The target was the archaeal small ribosomal subunit protein uS3: MQVNILLEKSILRAQIQEFLREKLKRALCSKVEIAETPLGTRVIIYAARPGLVIGKRGRNILELSKLLEERFGLFNVQITVMEVPDFNIDPVVIARNIASAIERGIHFRRVAFVALRRIMSSDKVSGAEIRISGKLRSQRARTETFREGVIYKVGDFAEERTVKGFATALLPKGVIGVKVFITLKKPEIMFKKVKEGETTEEKETTPQSS

The starting design was a 65-residue minibinder: SEEEELRFFKAQLAEIIEEMKNKEKGKRFYEENGEEFLKKLIEIKTLEELDKVMDEMQEVIKAQQ

The site lay mainly along a target helix on which the hydrophobic F113 and V114 were flanked by the positively charged R110, R117 and R118, with I106 in the preceding loop. The binder faced it with helices 1 and 3, placing nonpolar side chains against the central patch and acidic ones against R110 and R118.

All structures and outcomes were computed rather than measured, with the effect of each swap inferred from the predicted interface. Each mutant was made from, and compared with, the best design up to that point, termed the parent sequence.

## Mutant 1: Q58N

Against the target, the Q58N mutant was predicted to perform worse than the parent sequence. Q58, in binder helix 3, had only grazed target F113, yet with the shorter asparagine the binder could not be placed reliably. So marginal a contact explained little, although asparagine's lower helix propensity may have contributed.

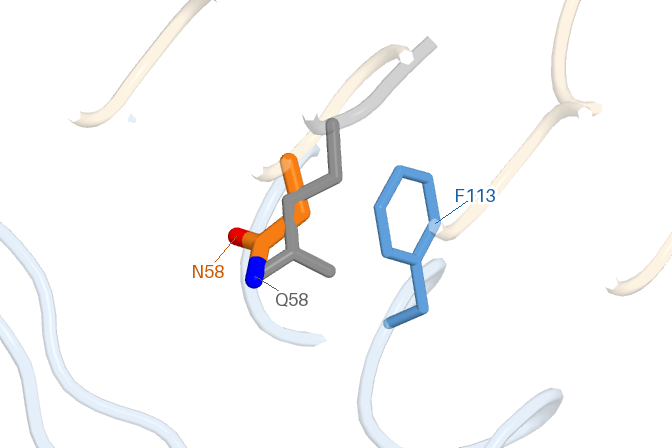
Q58N beside target F113, with the old side chain in gray, the new one in orange and the target's residues in blue. Only one of the repeated predictions is pictured each time, with dashes for its possible hydrogen bonds; some don't hold up in repeat predictions, and the text doesn't count them.

## Mutant 2: E5I

With E5I in place, the binder matched the parent sequence in predicted binding, and the swap was not kept. E5, in binder helix 1, had rested against target I106 and formed a salt bridge with R110. Isoleucine preserved the packing but lost the charge pair, while binder Q65 gained a hydrogen bond to target E148. This salt bridge therefore appeared dispensable.

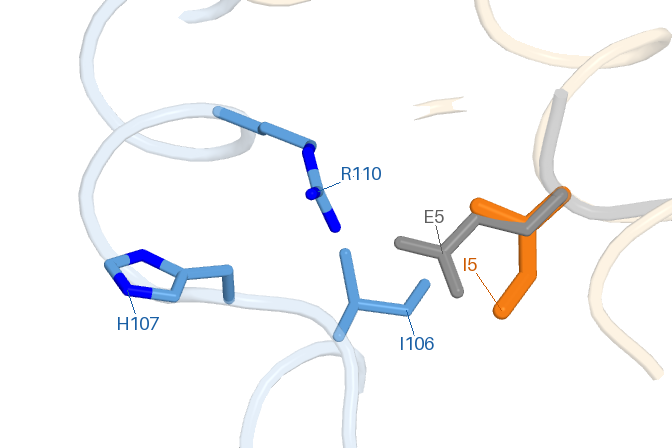
E5I with target I106, H107 and R110.

## Mutant 3: I16E and E18D

Binding of the mutant carrying I16E and E18D was predicted to be weaker than that of the parent sequence. In binder helix 1, I16 had lain against target R117 and R118, whereas E18 had made no lasting contact. The mutant had no well-defined binding mode. Glutamate may have been a poor substitute for nonpolar packing along the arginine stems, despite its complementary charge, but the swaps were not separated.

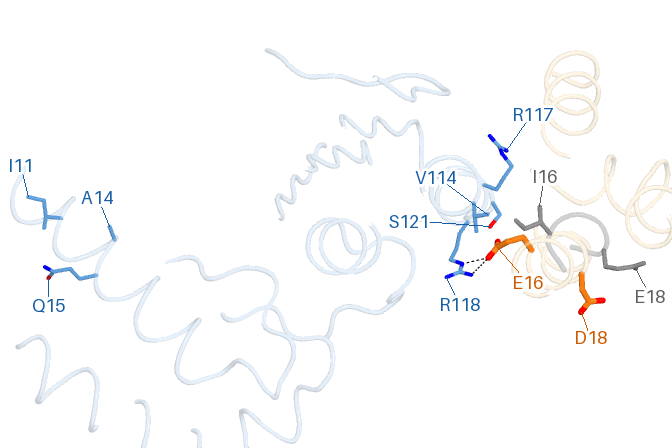
I16E and E18D, with target residues including V114, R117, R118 and S121.

## Mutant 4: L13K and E43D

Together, L13K and E43D were predicted to be strongly destabilizing for binding. L13, in binder helix 1, had packed against target F113, while E43 in helix 2 had no persistent target partner. No reliable complex emerged for the mutant. A lysine charge on a hydrophobic patch ringed by arginines seemed the likelier cause, although a contribution from E43D could not be excluded.

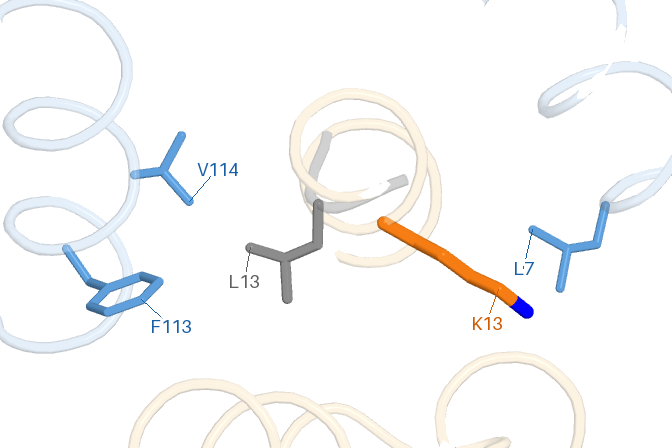
L13K laid onto the parent's pose, with target L7, F113 and V114.

## Mutant 5: D51Q

The computed effect of D51Q on binding, judged against the parent sequence, was a large reduction. D51, in binder helix 3, had formed a salt bridge with target R110. Glutamine offered hydrogen bonds but no negative charge, and the binder's placement became uncertain. The contrast with E5I suggested that acidic partners of the same arginine could differ greatly in importance.

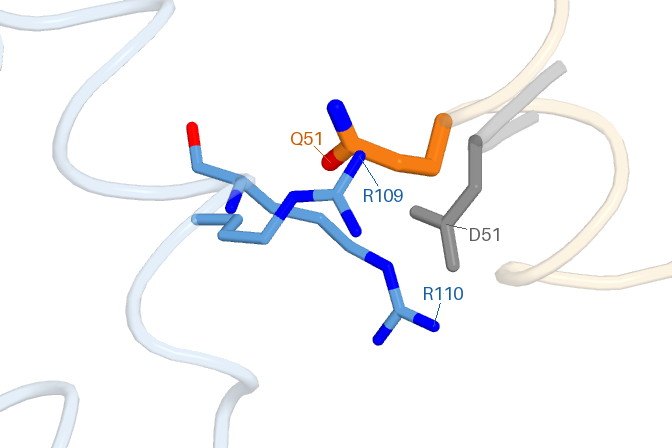
D51Q laid onto the parent's pose, with target R109 and R110.

## Mutant 6: L50R

The L50R mutant was predicted to perform far worse against the target than the parent sequence. L50, in binder helix 3, had made only glancing contact with target R110, and the mutant could not be positioned with confidence. The new positive charge may have repelled R110, or the loss of leucine may have disturbed the binder's own packing.

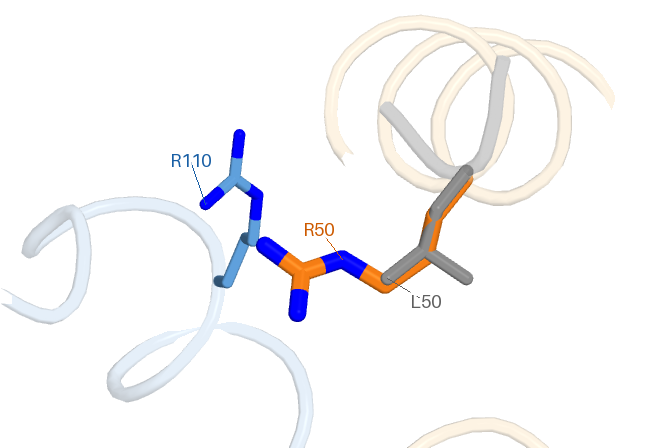
L50R laid onto the parent's pose, with target R110.

## Mutant 7: L38P and D55Q

With L38P and D55Q in place, the binder was expected to match the parent sequence, and neither swap was retained. Binder positions 38, in helix 2, and 55, in helix 3, made no consistent target contact before or after. This may explain the tolerance, even though proline usually disrupts helices.

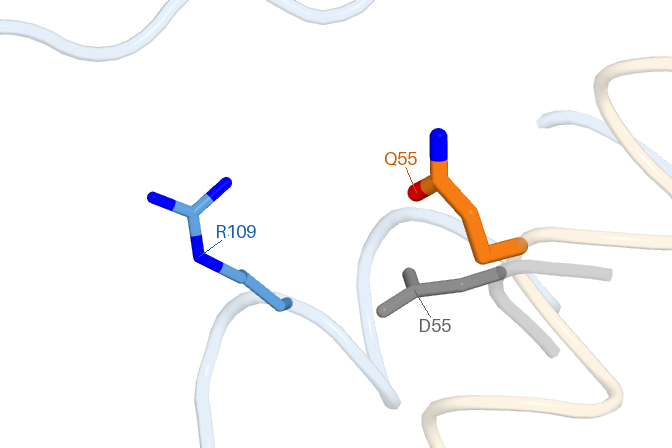
D55Q with target R109.

## Mutant 8: F8Y

Binding of the F8Y mutant was predicted to be far stronger than that of the parent sequence, and the swap was carried forward. It added a hydroxyl group to an aromatic ring in binder helix 1, making the ring's tip polar and capable of hydrogen bonding. Neither residue engaged the target steadily in this comparison, so the contacts did not explain the gain.

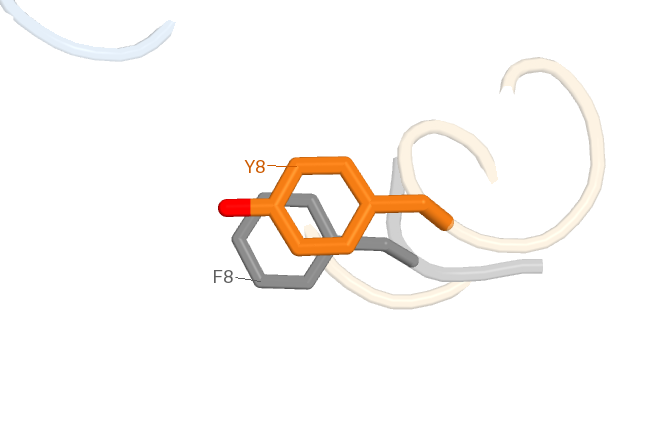
F8Y, with no target residue close enough to be drawn.

## Mutant 9: Q58P

Q58P was modelled as destabilizing for binding relative to the new parent sequence. Proline packed against target F113, which glutamine had only brushed, and binder Q12 gained contact with target V114. However, binder I61 lost its packing against target R117. Proline may have distorted helix 3, and since asparagine had also fared worse here, the position seemed to favor a good helix former.

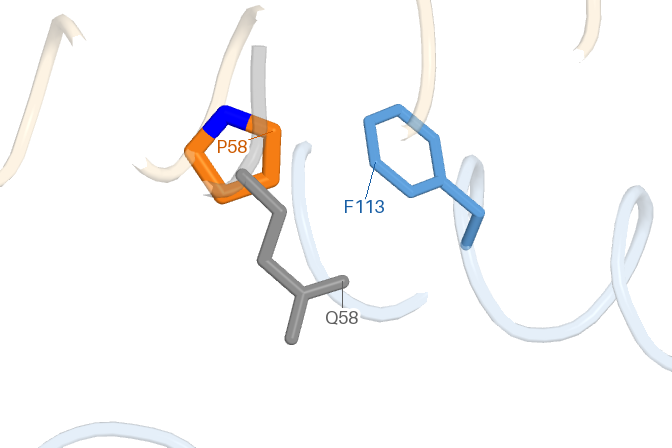
Q58P with target F113.

## Mutant 10: F9M and K23S

The predicted effect of F9M and K23S on binding was an improvement, and both joined F8Y in the parent sequence. In binder helix 1, F9 had contacted target I106, R110, V111 and V114, of which the more flexible methionine retained R110 and V114. In the following loop, binder K23 had skimmed target S121 and D123, whereas serine formed a hydrogen bond to the S121 backbone.

Binder Y8, Q12 and K25 also gained packing against target R104, V114 and D123, respectively. The slimmer side chains may have let the binder settle more closely, but neither swap could be credited alone.

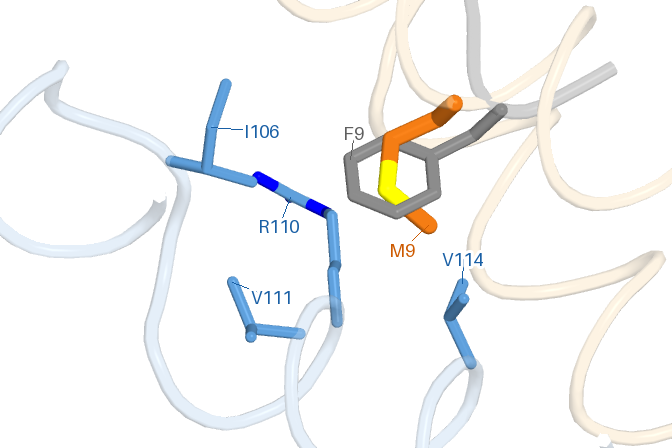
F9M with target I106, R110, V111 and V114.

## Mutant 11: M9D

Against the target, the M9D mutant performed far worse in the predictions than the parent sequence. Binder M9 had covered target R110 and V114, and with aspartate no dependable arrangement of the complex was found. Since phenylalanine and methionine had both been accommodated, the position probably needed nonpolar bulk more than a charge complementary to R110.

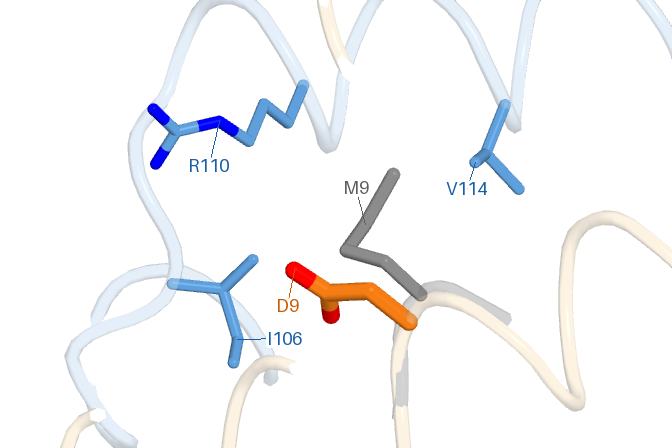
M9D laid onto the parent's pose, with target I106, R110 and V114.

## Mutant 12: L50H

With L50H in place, the binder was predicted to underperform the parent sequence by a wide margin. Histidine packed against target R110 more fully than leucine had, and binder D55 gained a salt bridge with target R109. However, binder Y8 lost its contact with target R104, M9 its contact with V114, and K25 its backbone hydrogen bond to D123. Taken with L50R, this suggested that leucine supported the binder's overall fit in a way that more polar residues did not.

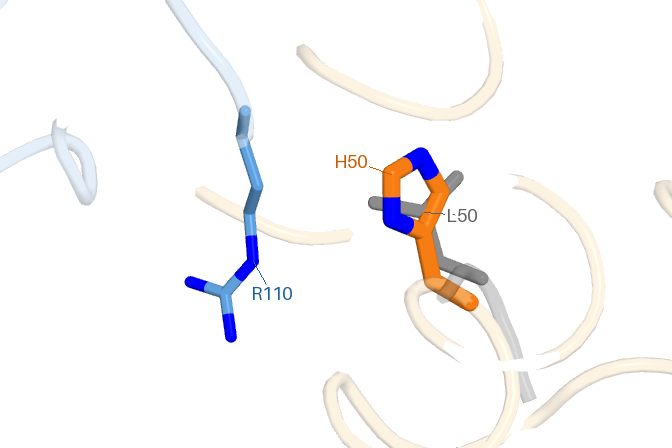
L50H with target R110.

## Mutant 13: Y8L

The computed binding of the Y8L mutant was weaker than that of the parent sequence. Binder Y8 had by now come to rest against target R104 and I106, whereas leucine reached only I106. Binder Q12 lost its hydrogen bond to target R118. Around target D123, binder K25 lost its packing, S23 gained a hydrogen bond and E24 brought a like charge close. Tyrosine's longer, flat side chain probably suited R104 better.

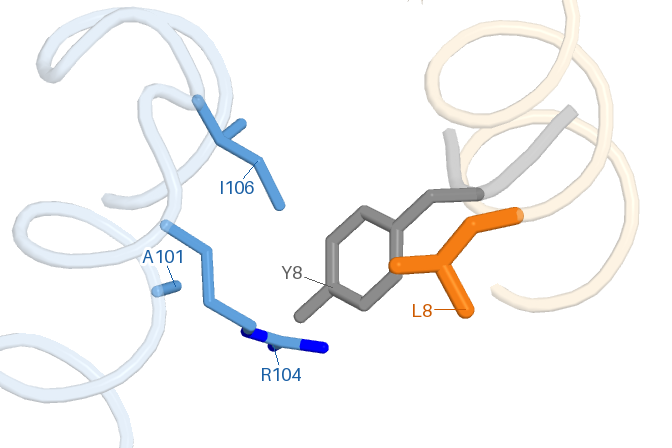
Y8L with target A101, R104 and I106.

## Mutant 14: Y8F and K25N

The combination of Y8F and K25N was predicted to destabilize binding relative to the parent sequence. Phenylalanine, like leucine, kept target I106 but lost R104. K25, in binder helix 2, had hydrogen-bonded to the backbone of target M120, S122 and V125 and engaged D123, despite the nearby positive charge of target K185. The shorter asparagine retained only the bonds to M120 and S122.

Binder S23 again bonded to target D123, with the like-charged binder E24 close by. The earlier F8Y result implicated the reversion, but the share due to K25N remained unresolved.

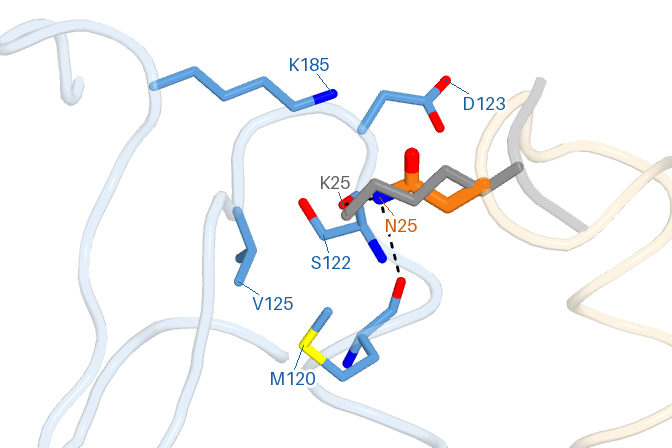
K25N with target M120, S122, D123, V125 and K185.

## Mutant 15: M54Q

Judged against the parent sequence, the expected effect of M54Q was a large reduction in binding. M54, in binder helix 3, had spanned target R110 and F113. Glutamine contacted only F113, and binder K25 lost its hydrogen bond to the backbone of target M120. As the side chains were similar in length, the loss probably reflected a polar amide replacing a nonpolar thioether.

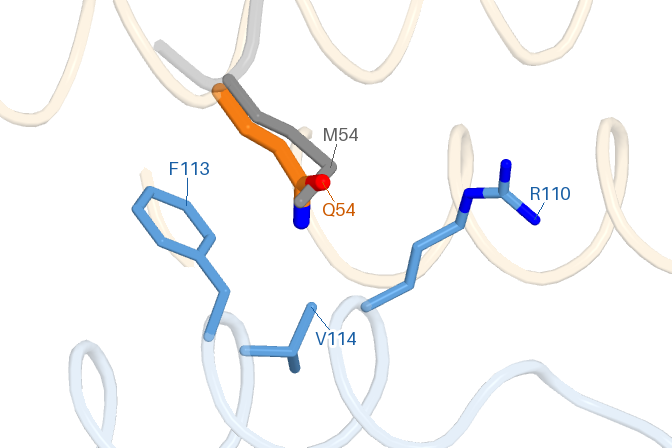
M54Q with target R110, F113 and V114.

## Mutant 16: M54R

The M54R mutant was predicted to perform far worse than the parent sequence. Where methionine had nestled against target R110 and F113, arginine left the binder without a trustworthy placement. This agreed with a need for a nonpolar side chain at binder position 54, and repulsion from R110 may have added to the penalty.

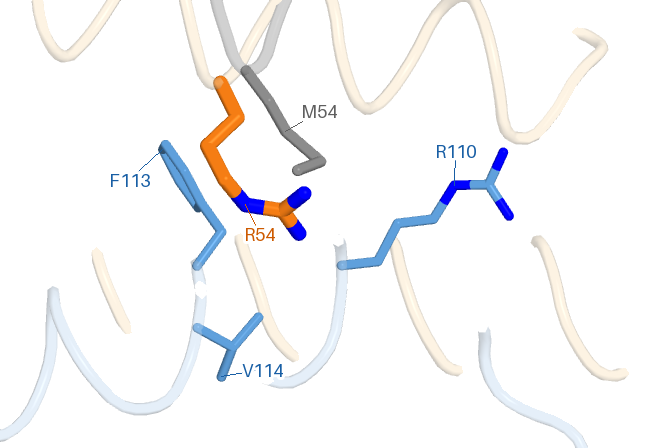
M54R laid onto the parent's pose, with target R110, F113 and V114.

## Mutant 17: I16V and E19S

With I16V and E19S in helix 1, the binder matched the parent sequence in modelled binding, and neither swap was adopted. Valine kept contact with target R117 and R118 but lost V114. Serine gave up the salt bridge to target R118 and only brushed S121. Binder L13 gained contact with target V114 as M9 lost it, and binder K25 no longer packed against target D123. The E19 charge appeared dispensable, perhaps because binder E15 also paired with R118.

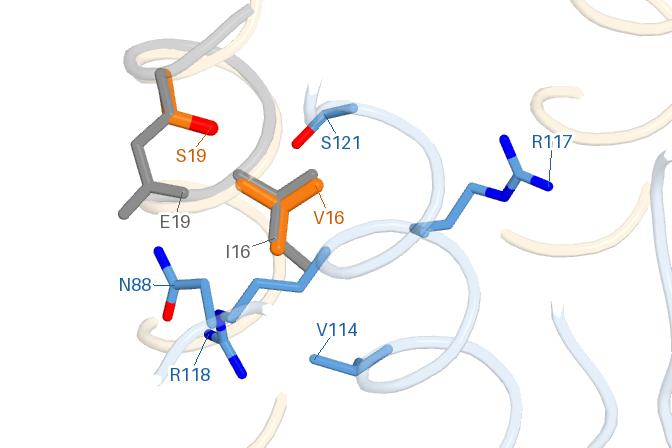
I16V and E19S with target N88, V114, R117, R118 and S121.

## Mutant 18: I16V

With I16V alone, predicted binding was on par with that of the parent sequence, which was retained. Valine again held target R117 and R118, while binder L13 took up contact with V114 and binder K25 lost its packing against target D123. A smaller hydrophobic residue seemed sufficient here, possibly because L13 compensated.

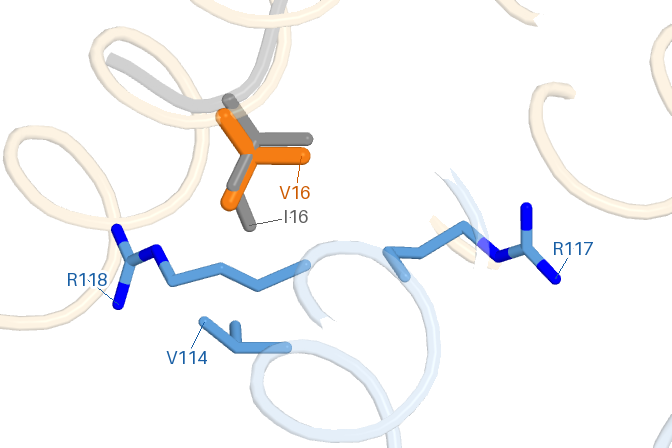
I16V with target V114, R117 and R118.

## The resulting design and the target's preferences

The best design overall was mutant 10, carrying F8Y, F9M and K23S. Its interface was modelled with confidence, and it was predicted to bind far better than the starting design.

Its sequence was: SEEEELRYMKAQLAEIIEEMKNSEKGKRFYEENGEEFLKKLIEIKTLEELDKVMDEMQEVIKAQQ

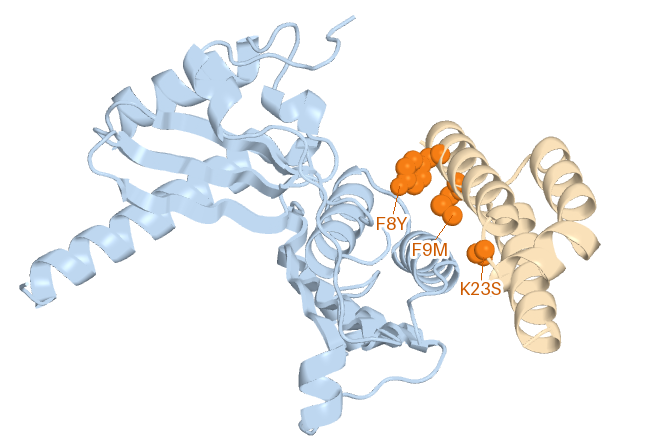
The final complex, with the target in pale blue, the binder in pale orange and the side chains changed by F8Y, F9M and K23S as orange spheres.

The predictions favored a hydrophobic binder face, formed by positions 9, 13, 16 and 54, over target F113, V114 and the adjacent arginine stems. Methionine suited position 54, methionine or phenylalanine position 9, and isoleucine or valine position 16, while the evidence for leucine at 13 came from a paired swap. Near target R110, the binder fared best with aspartate at 51 and leucine at 50, whereas the charges of E5 and E19 could each be given up.

At the edges, the predictions preferred tyrosine at binder position 8, beside target R104 and I106. Binder S23 and K25 supplied hydrogen bonds to the target backbone between M120 and V125, although neither was tested alone. The changes to avoid were polar or charged residues in the hydrophobic face, even acids beside arginines, along with positive charge near target R110, loss of the charge at binder position 51, and poor helix formers at position 58.